Target, a DUF493 domain-containing protein from Flexistipes (possibly one domain of it): MANRFDELMEFPSIYTFKIIGKNSGTFKKDVQNLKTEDREWEQTEALSKGDNYISFRLTTVIENSDELEYFYRHISKIRDLHFYV

Starting binder, a nanobody of 124 residues: QVQLQESGGGLVQTGGSLRLSCKASGRTSGILLVAWSRQAPGKQREFVASILVVLDVTYYSGSVKGRFTVSRDNAKETVYLQMNDLKPEDSAVYYCAAYARSSSSSGGSFETYWGRGTQVTVSS

Here is the predicted structure of the unmutated complex.
């Protein structure tokens, strides 16, 4: 495994993803589809650049490093994605 | 591609304080997370504290929560670890690590870059 998150944080941990993309139905739907039903999610949004872009903050409990890799892999495939951290 | 330099280690009495610095250079734009870990002789390296760089969200191990604070100075490309109320069991080599998205890869490849470490010794 190339991922060493286990040495960079303890699990479980409350973790926040920031995901920015076009203010489009496609982007927003793909972001909502990230939220798995097996846990609680907190979400906030903000608009930017004359409402052309939307930023989501998604917060949940992450149980282990494999889950972080899972979410980052799926975030990287979101349509109309501009940036994520 | 990312280079990290720790500084600020030294000898301190029980109950004392130290501030460690981790200066990042090279391709710093892809850094997601900067972490502090430590390794005492005969023990495995353990997580201490970390910060999600852009969001300024911080995480702490249970053993240091309430005593240590991680922070960032974006203008200096530097992450700090403020260590208060130090105890002999805090003695270790402290390492800075950066977890970074590869700028040349698609699909979310990540790499971890480690500093060389700085020694912290807490005497009774």
């Amino acid at each position: 495994m190339a991922n060493r998150f286990d040495e960079l944080m303890e699990f479980p941990s409350i973790y926040t993803f920031k995901i920015i993309g076009k203010n489009s139905g496609t982007f927003k739907k793909d972001v909502q589809n990230l939220k798995t039903e097996d846990r609680e999610w907190e979400q906030t949004e903000a608009l930017s650049k004359g409402d052309n872009y939307i930023s989501f903050r998604l917060t949940t409990v992450i149980e282990n490093s494999d889950e972080l890799e899972y979410f980052y892999r799926h975030i990287s495939k979101i349509r109309d994605l501009h940036f994520y951290v | 591609q990312v280079q990290l330099q720790e500084s600020g280690g030294g000898l301190v009495q029980t109950g004392g304080s130290l501030r460690l610095s981790c200066k990042a250079s090279g391709r710093t734009s892809g850094i997601l997370l900067v972490a502090w870990s430590r390794q005492a002789p005969g023990k495995q390296r353990e997580f201490v504290a970390s910060i999600l760089v852009v969001l300024d969200v911080t995480y702490y191990s249970g053993s240091v929560k309430g005593r240590f604070t991680v922070s960032r100075d974006n203008a200096k490309e530097t992450v700090y670890l403020q260590m208060n109320d130090l105890k002999p069991e805090d003695s270790a080599v402290y390492y800075c690590a950066a977890y970074a998205r590869s700028s040349s890869s698609s699909g979310g490849s990540f790499e971890t870059y480690w500093g060389r470490g700085t020694q912290v010794t807490v005497s009774s």

Residues are numbered sequentially along each chain, not by an antibody scheme. Every structure and outcome described here was computed, and none was measured.

The site combined the target's N-terminal helix and following loop with several strands and a second helix. In the starting model, binder L33, A35, F47 and Y99 surrounded target L8, while framework R45 formed a salt bridge with target E7. CDR2 lay along the target strand running from S13 to K18 and also reached V85. In CDR3, R101 met target Y84, and F110 rested against target Y72.

## Variant 1: S102->R

The calculation was indifferent to S102->R, and the starting design remained the running best. Neither serine nor arginine made steady contact with the target from this CDR3 position, so the added length and charge apparently found no partner.

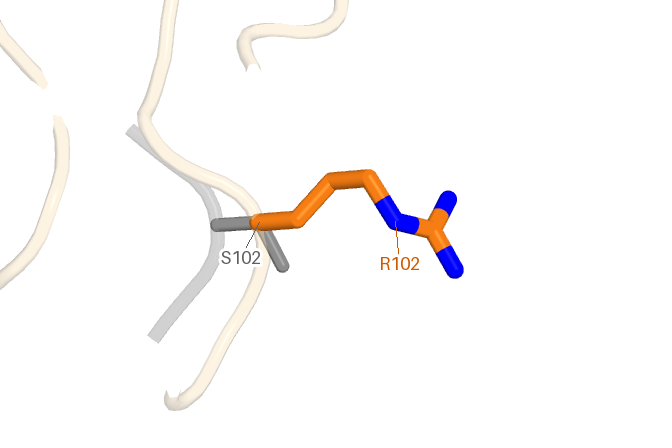
Binder S102->R, with no target residue near enough to draw; close-ups show the old side chain in gray, the new in orange and target residues in blue. Only one of the repeated predictions is pictured each time, with dashes for its possible hydrogen bonds; the text goes by what most predictions agree on, which may be fewer bonds.

## Variant 2: D56->G

D56->G was favored by the calculation and became the running best. This CDR2 position had no stable target contact before or after, but binder L33 gained packing against target F5. Removing a charge or allowing the loop a different backbone shape may have helped indirectly.

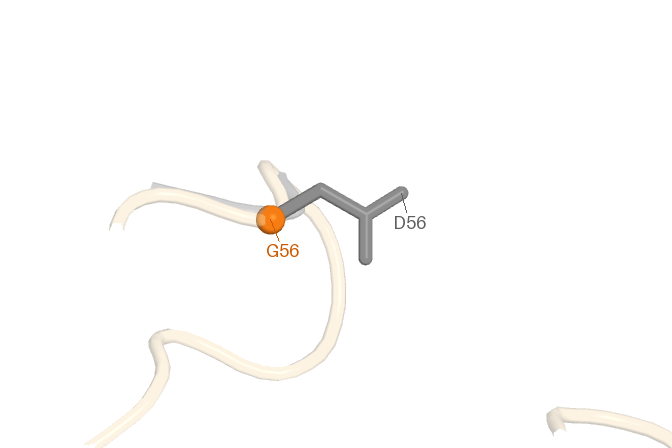
Binder D56->G, with no target residue close enough to be shown.

## Variant 3: V54->L

The calculation disfavored V54->L, which was dropped. Binder V54, in CDR2, had packed against V85, the target's last residue. With leucine, the complex could not be modelled reliably, so no new contacts could be read. The longer side chain may have fitted poorly in a space suited to valine.

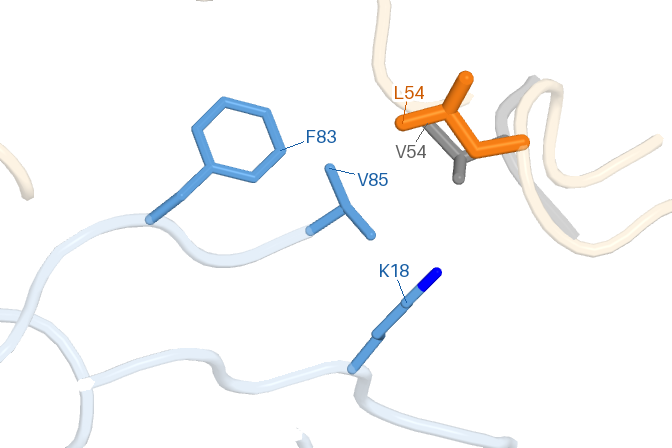
Binder V54->L beside target K18, F83 and V85.

## Variant 4: G107->A

G107->A made no appreciable difference to the calculation and was not kept. The CDR3 glycine had only grazed target S76, and alanine held no consistent contact. Little seemed to depend on that light touch.

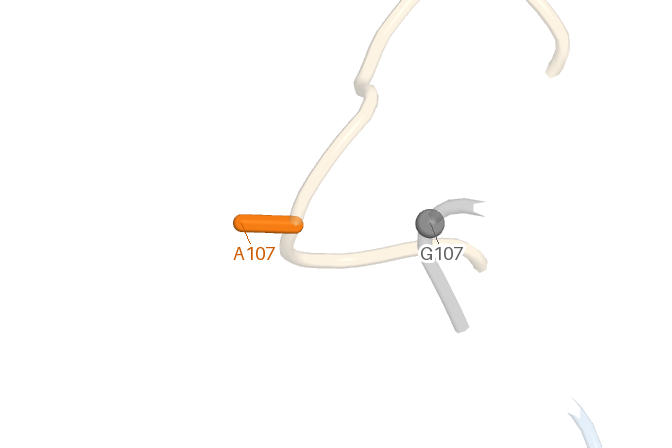
Binder G107->A, with no target residue within drawing range.

## Variant 5: Y99->A

Y99->A was favored by the calculation and carried forward. The CDR3 tyrosine had packed against target F5 and L8, whereas alanine only brushed them. Binder L32 and F110 now packed on F5, although L33 lost that contact and F110 lost one with target Y84. Removing the large ring plausibly let other hydrophobic side chains settle around F5. A residue can make contacts and still be too bulky for its place.

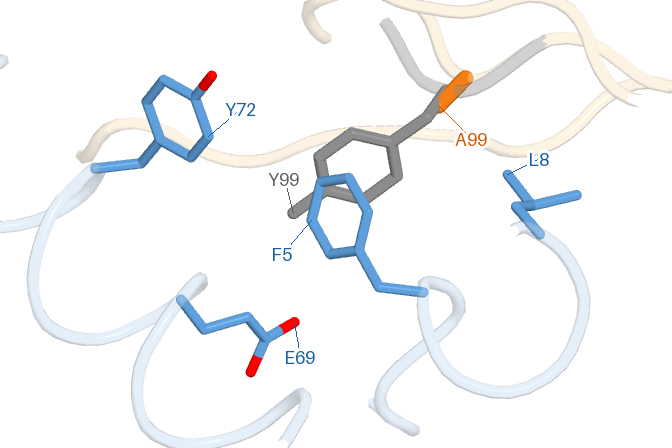
Binder Y99->A among target F5, L8, E69 and Y72.

## Variant 6: L55->M/G107->R

The pair L55->M/G107->R was disfavored by the calculation and set aside. In CDR2, methionine kept leucine's packing on target T16 and K18 but exchanged V85 for R57. Binder G107 had lightly touched target R73 and S76, and arginine skimmed only S76, while binder F110 gained target R4. Losing a branched hydrophobic side chain or placing a positive charge near R73 could each have been costly, but the effects were not separated.

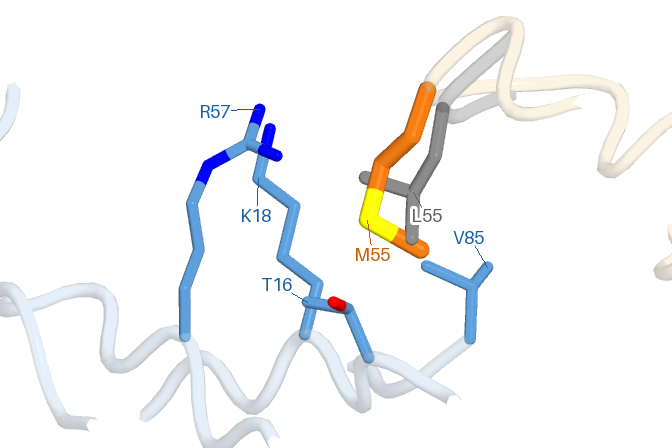
Binder L55->M, one of the paired substitutions, with target T16, K18, R57 and V85.

## Variant 7: V57->N/S109->T

The calculation favored V57->N/S109->T, making it the running best. Binder V57 in CDR2 had made no steady contact, and asparagine just reached target T16. Position 109 in CDR3 stayed out of regular contact with either side chain. So small a contact change did not explain the gain, and neither substitution could be credited alone.

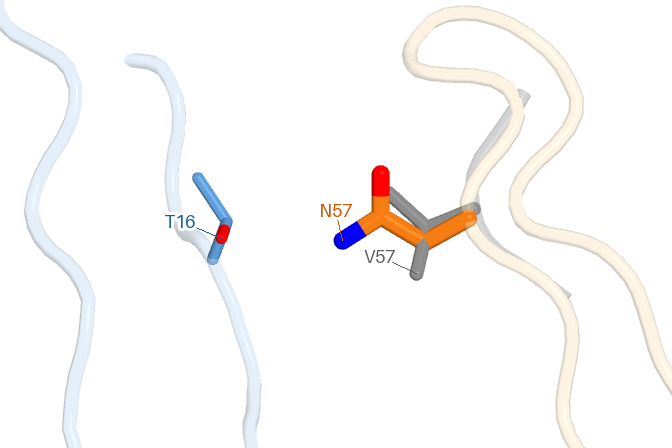
Binder V57->N next to target T16.

## Variant 8: L33->M/G107->N

L33->M/G107->N was favored by the calculation, and both substitutions were kept. In CDR1, leucine had packed on target L8, while methionine spanned F5, L8 and M9. Its flexible, unbranched chain seemed well suited to this hydrophobic patch. The backbone of binder 107 by now formed a hydrogen bond to target S76, which asparagine preserved. Binder S37 lost its hydrogen bond to the backbone of target E7, and binder L55 lost target V85. The wider packing suggested a role for methionine, though it was not tested alone.

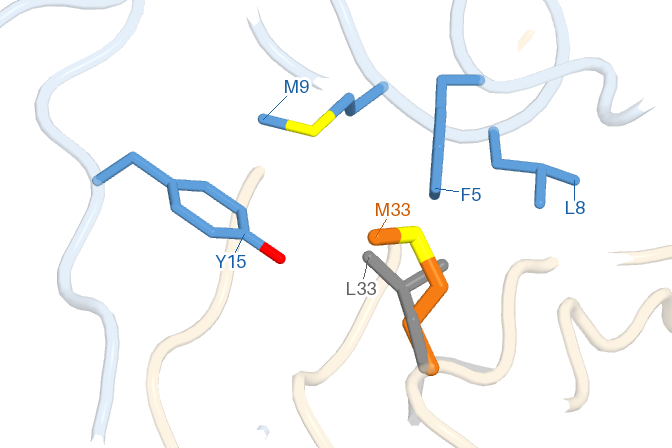
Binder L33->M with target F5, L8, M9 and Y15.

## Variant 9: N57->T

N57->T was strongly disfavored by the calculation and discarded. The light touch on target T16 disappeared, the binder shifted its pose, and binder T112 stopped packing on target R4. Threonine, like the original valine, branches close to the backbone. Asparagine may therefore have mattered by permitting a CDR2 conformation that these residues adopt less readily.

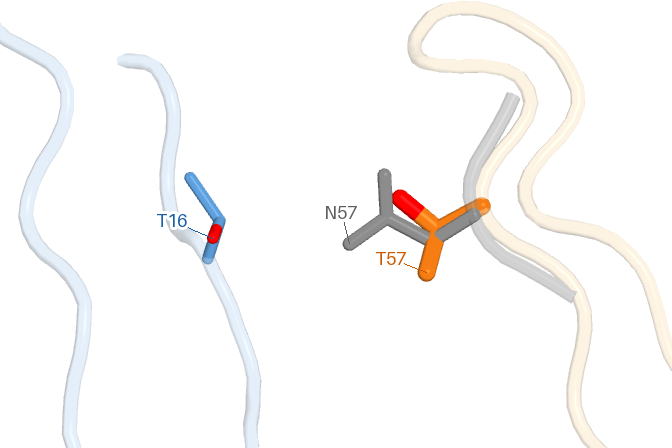
Binder N57->T near target T16.

## Variant 10: T112->Q

The calculation strongly disfavored T112->Q, leaving the running best unchanged. This CDR3 threonine had hydrogen-bonded to the backbone of target R4 and packed on R4 and L8. Glutamine kept the R4 interactions but lost L8. Binder S37 regained its bond to target E7, and a backbone bond to target S76 passed from binder N107 to S106. Threonine's methyl group probably suited L8 better than a longer, polar side chain did.

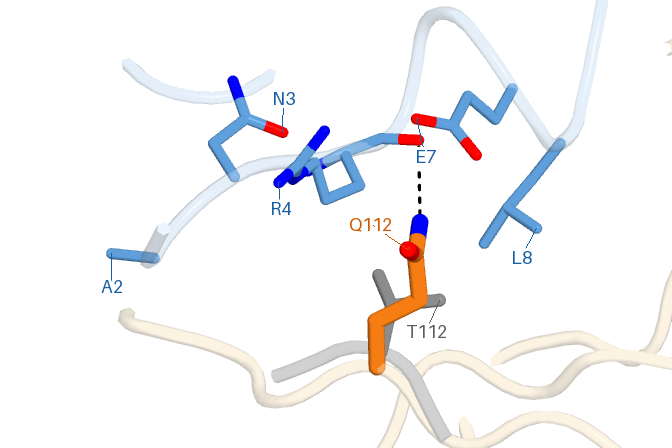
Binder T112->Q with target A2, N3, R4, E7 and L8.

## Variant 11: L55->N

With L55->N, the design was heavily disfavored by the calculation, and leucine stayed. Packing on target T16 and K18 gave way to a hydrogen bond with T16. Binder V54 took over that packing and made a backbone bond to target R57, while binder M33 lost target F5. The new hydrogen bonds apparently did not compensate. Although threonine and lysine are polar, their carbon atoms offer a surface that leucine can cover.

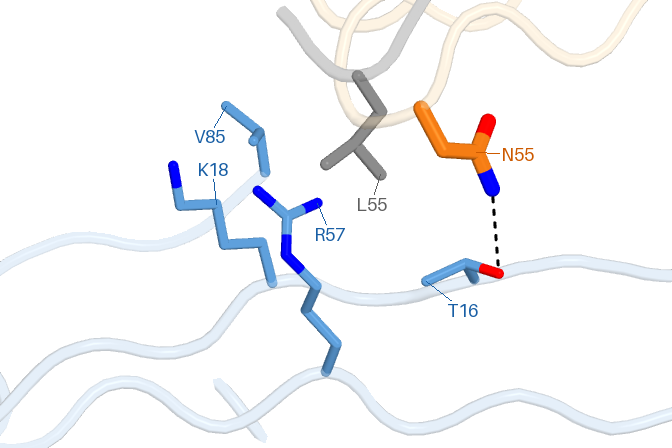
Binder L55->N beside target T16, K18, R57 and V85.

## Variant 12: R101->G

R101->G came out about even in the calculation and was not adopted. Arginine had packed on target Y84 and hydrogen-bonded to its backbone. Glycine did neither, but binder F110 gained a backbone bond to target R4. Either that offset the loss or arginine had contributed little overall.

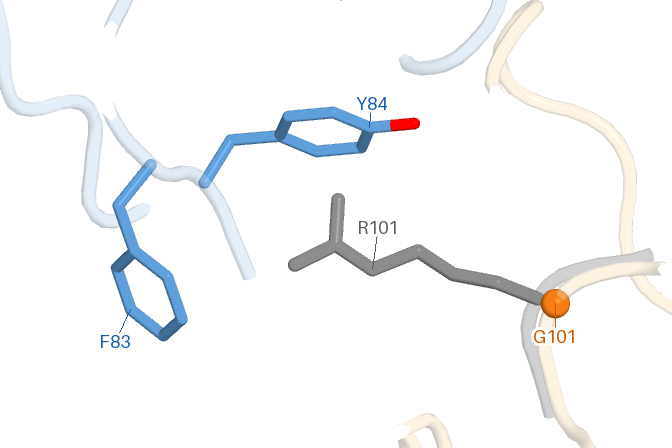
Binder R101->G with target F83 and Y84.

## Variant 13: L55->Y/G108->K

L55->Y/G108->K was disfavored by a wide margin in the calculation, and neither substitution was kept. Tyrosine retained packing on target T16 and K18 and added R57. In CDR3, lysine lost the backbone hydrogen bond that G108 had made to target S76, and neighboring N107 lost its own. Binder M33 also left target F5, and binder T112 stopped packing on target R4. The ring may have been too large, or the loop may have needed glycine to approach S76; the pair could not distinguish these explanations.

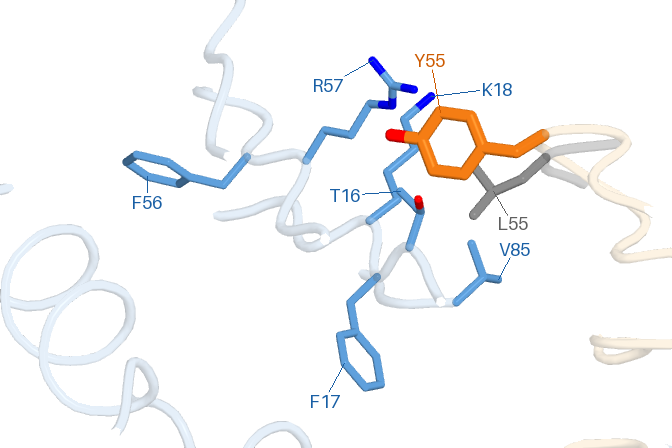
Binder L55->Y among target T16, F17, K18, F56, R57 and V85.

## Variant 14: R101->K

The calculation favored R101->K, which became the running best. Like arginine, lysine packed on target Y84 and hydrogen-bonded to its backbone, so the contacts did not account for the gain. Its slimmer tip may have fitted more easily. Since glycine had roughly matched arginine, the bulky guanidinium group may have carried a cost that cancelled the value of its contacts.

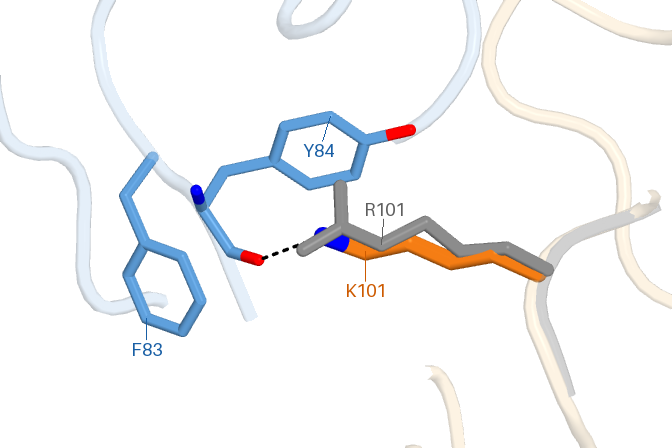
Binder R101->K alongside target F83 and Y84.

## Variant 15: N107->E

N107->E was neither favored nor disfavored by the calculation, so asparagine remained. Glutamate kept the hydrogen bond to target S76. That bond came from the binder's backbone, which probably explained why the side chain could change with little effect.

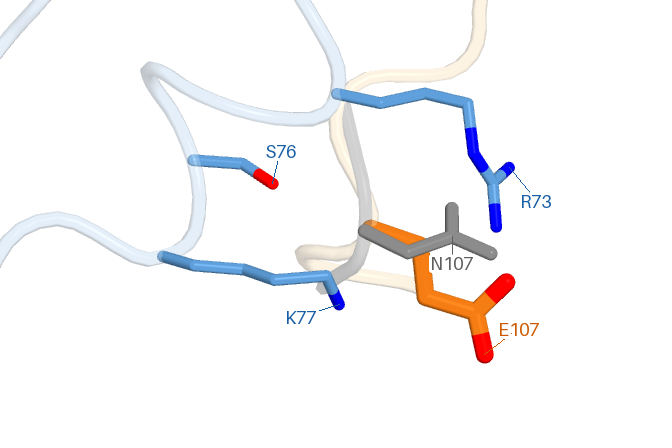
Binder N107->E near target R73, S76 and K77.

## Variant 16: A35->M

The calculation strongly disfavored A35->M, and it was not kept. Alanine at this CDR1 position had packed against target L8, whereas methionine yielded no trustworthy pose. A long side chain probably took up the room that L8 needed.

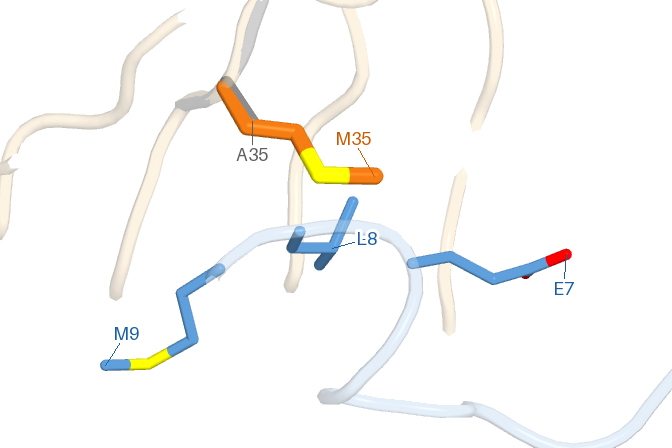
Binder A35->M, laid onto the earlier design's pose, with target E7, L8 and M9.

## The final design

Variant 14 was the best overall. It carried L33->M/D56->G/V57->N/Y99->A/R101->K/G107->N/S109->T, was strongly favored over the start by the calculation, and had a confidently predicted interface.

Final sequence: QVQLQESGGGLVQTGGSLRLSCKASGRTSGILMVAWSRQAPGKQREFVASILVVLGNTYYSGSVKGRFTVSRDNAKETVYLQMNDLKPEDSAVYYCAAAAKSSSSSNGTFETYWGRGTQVTVSS

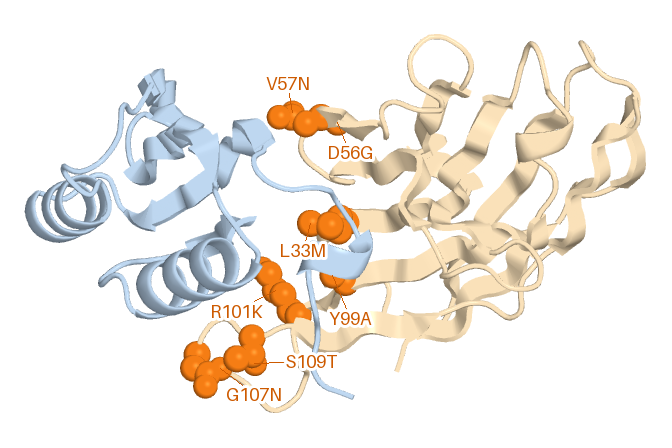
The whole final complex, with the target in pale blue, the binder in pale orange and side chains that differ from the start as orange spheres.

## What this target wants

The predictions favored a fitted hydrophobic surface around target F5, L8 and M9. Binder L32, M33, F47 and F110 supplied much of it, with small alanines at 35 and 99 and a compact threonine at 112. Framework R45 and W114 held target E7, while binder S50 and Y59 hydrogen-bonded to the backbones of target L8 and I14, although these positions were never varied.

Along the strands, the predictions favored binder V54 against target V85, binder L55 over target T16 and K18, and binder K101 at target Y84. Glycine at 56 and asparagine at 57 were preferred despite little direct contact. Target S76 was held by the backbones of binder 107, which tolerated several side chains, and G108.

The predictions argued against extra bulk at binder 35, 54 and 99, a long polar residue at 112, threonine at 57, and replacing L55, most clearly with asparagine. New contacts did not reliably improve a design, and side-chain size and loop shape appeared to matter at least as much.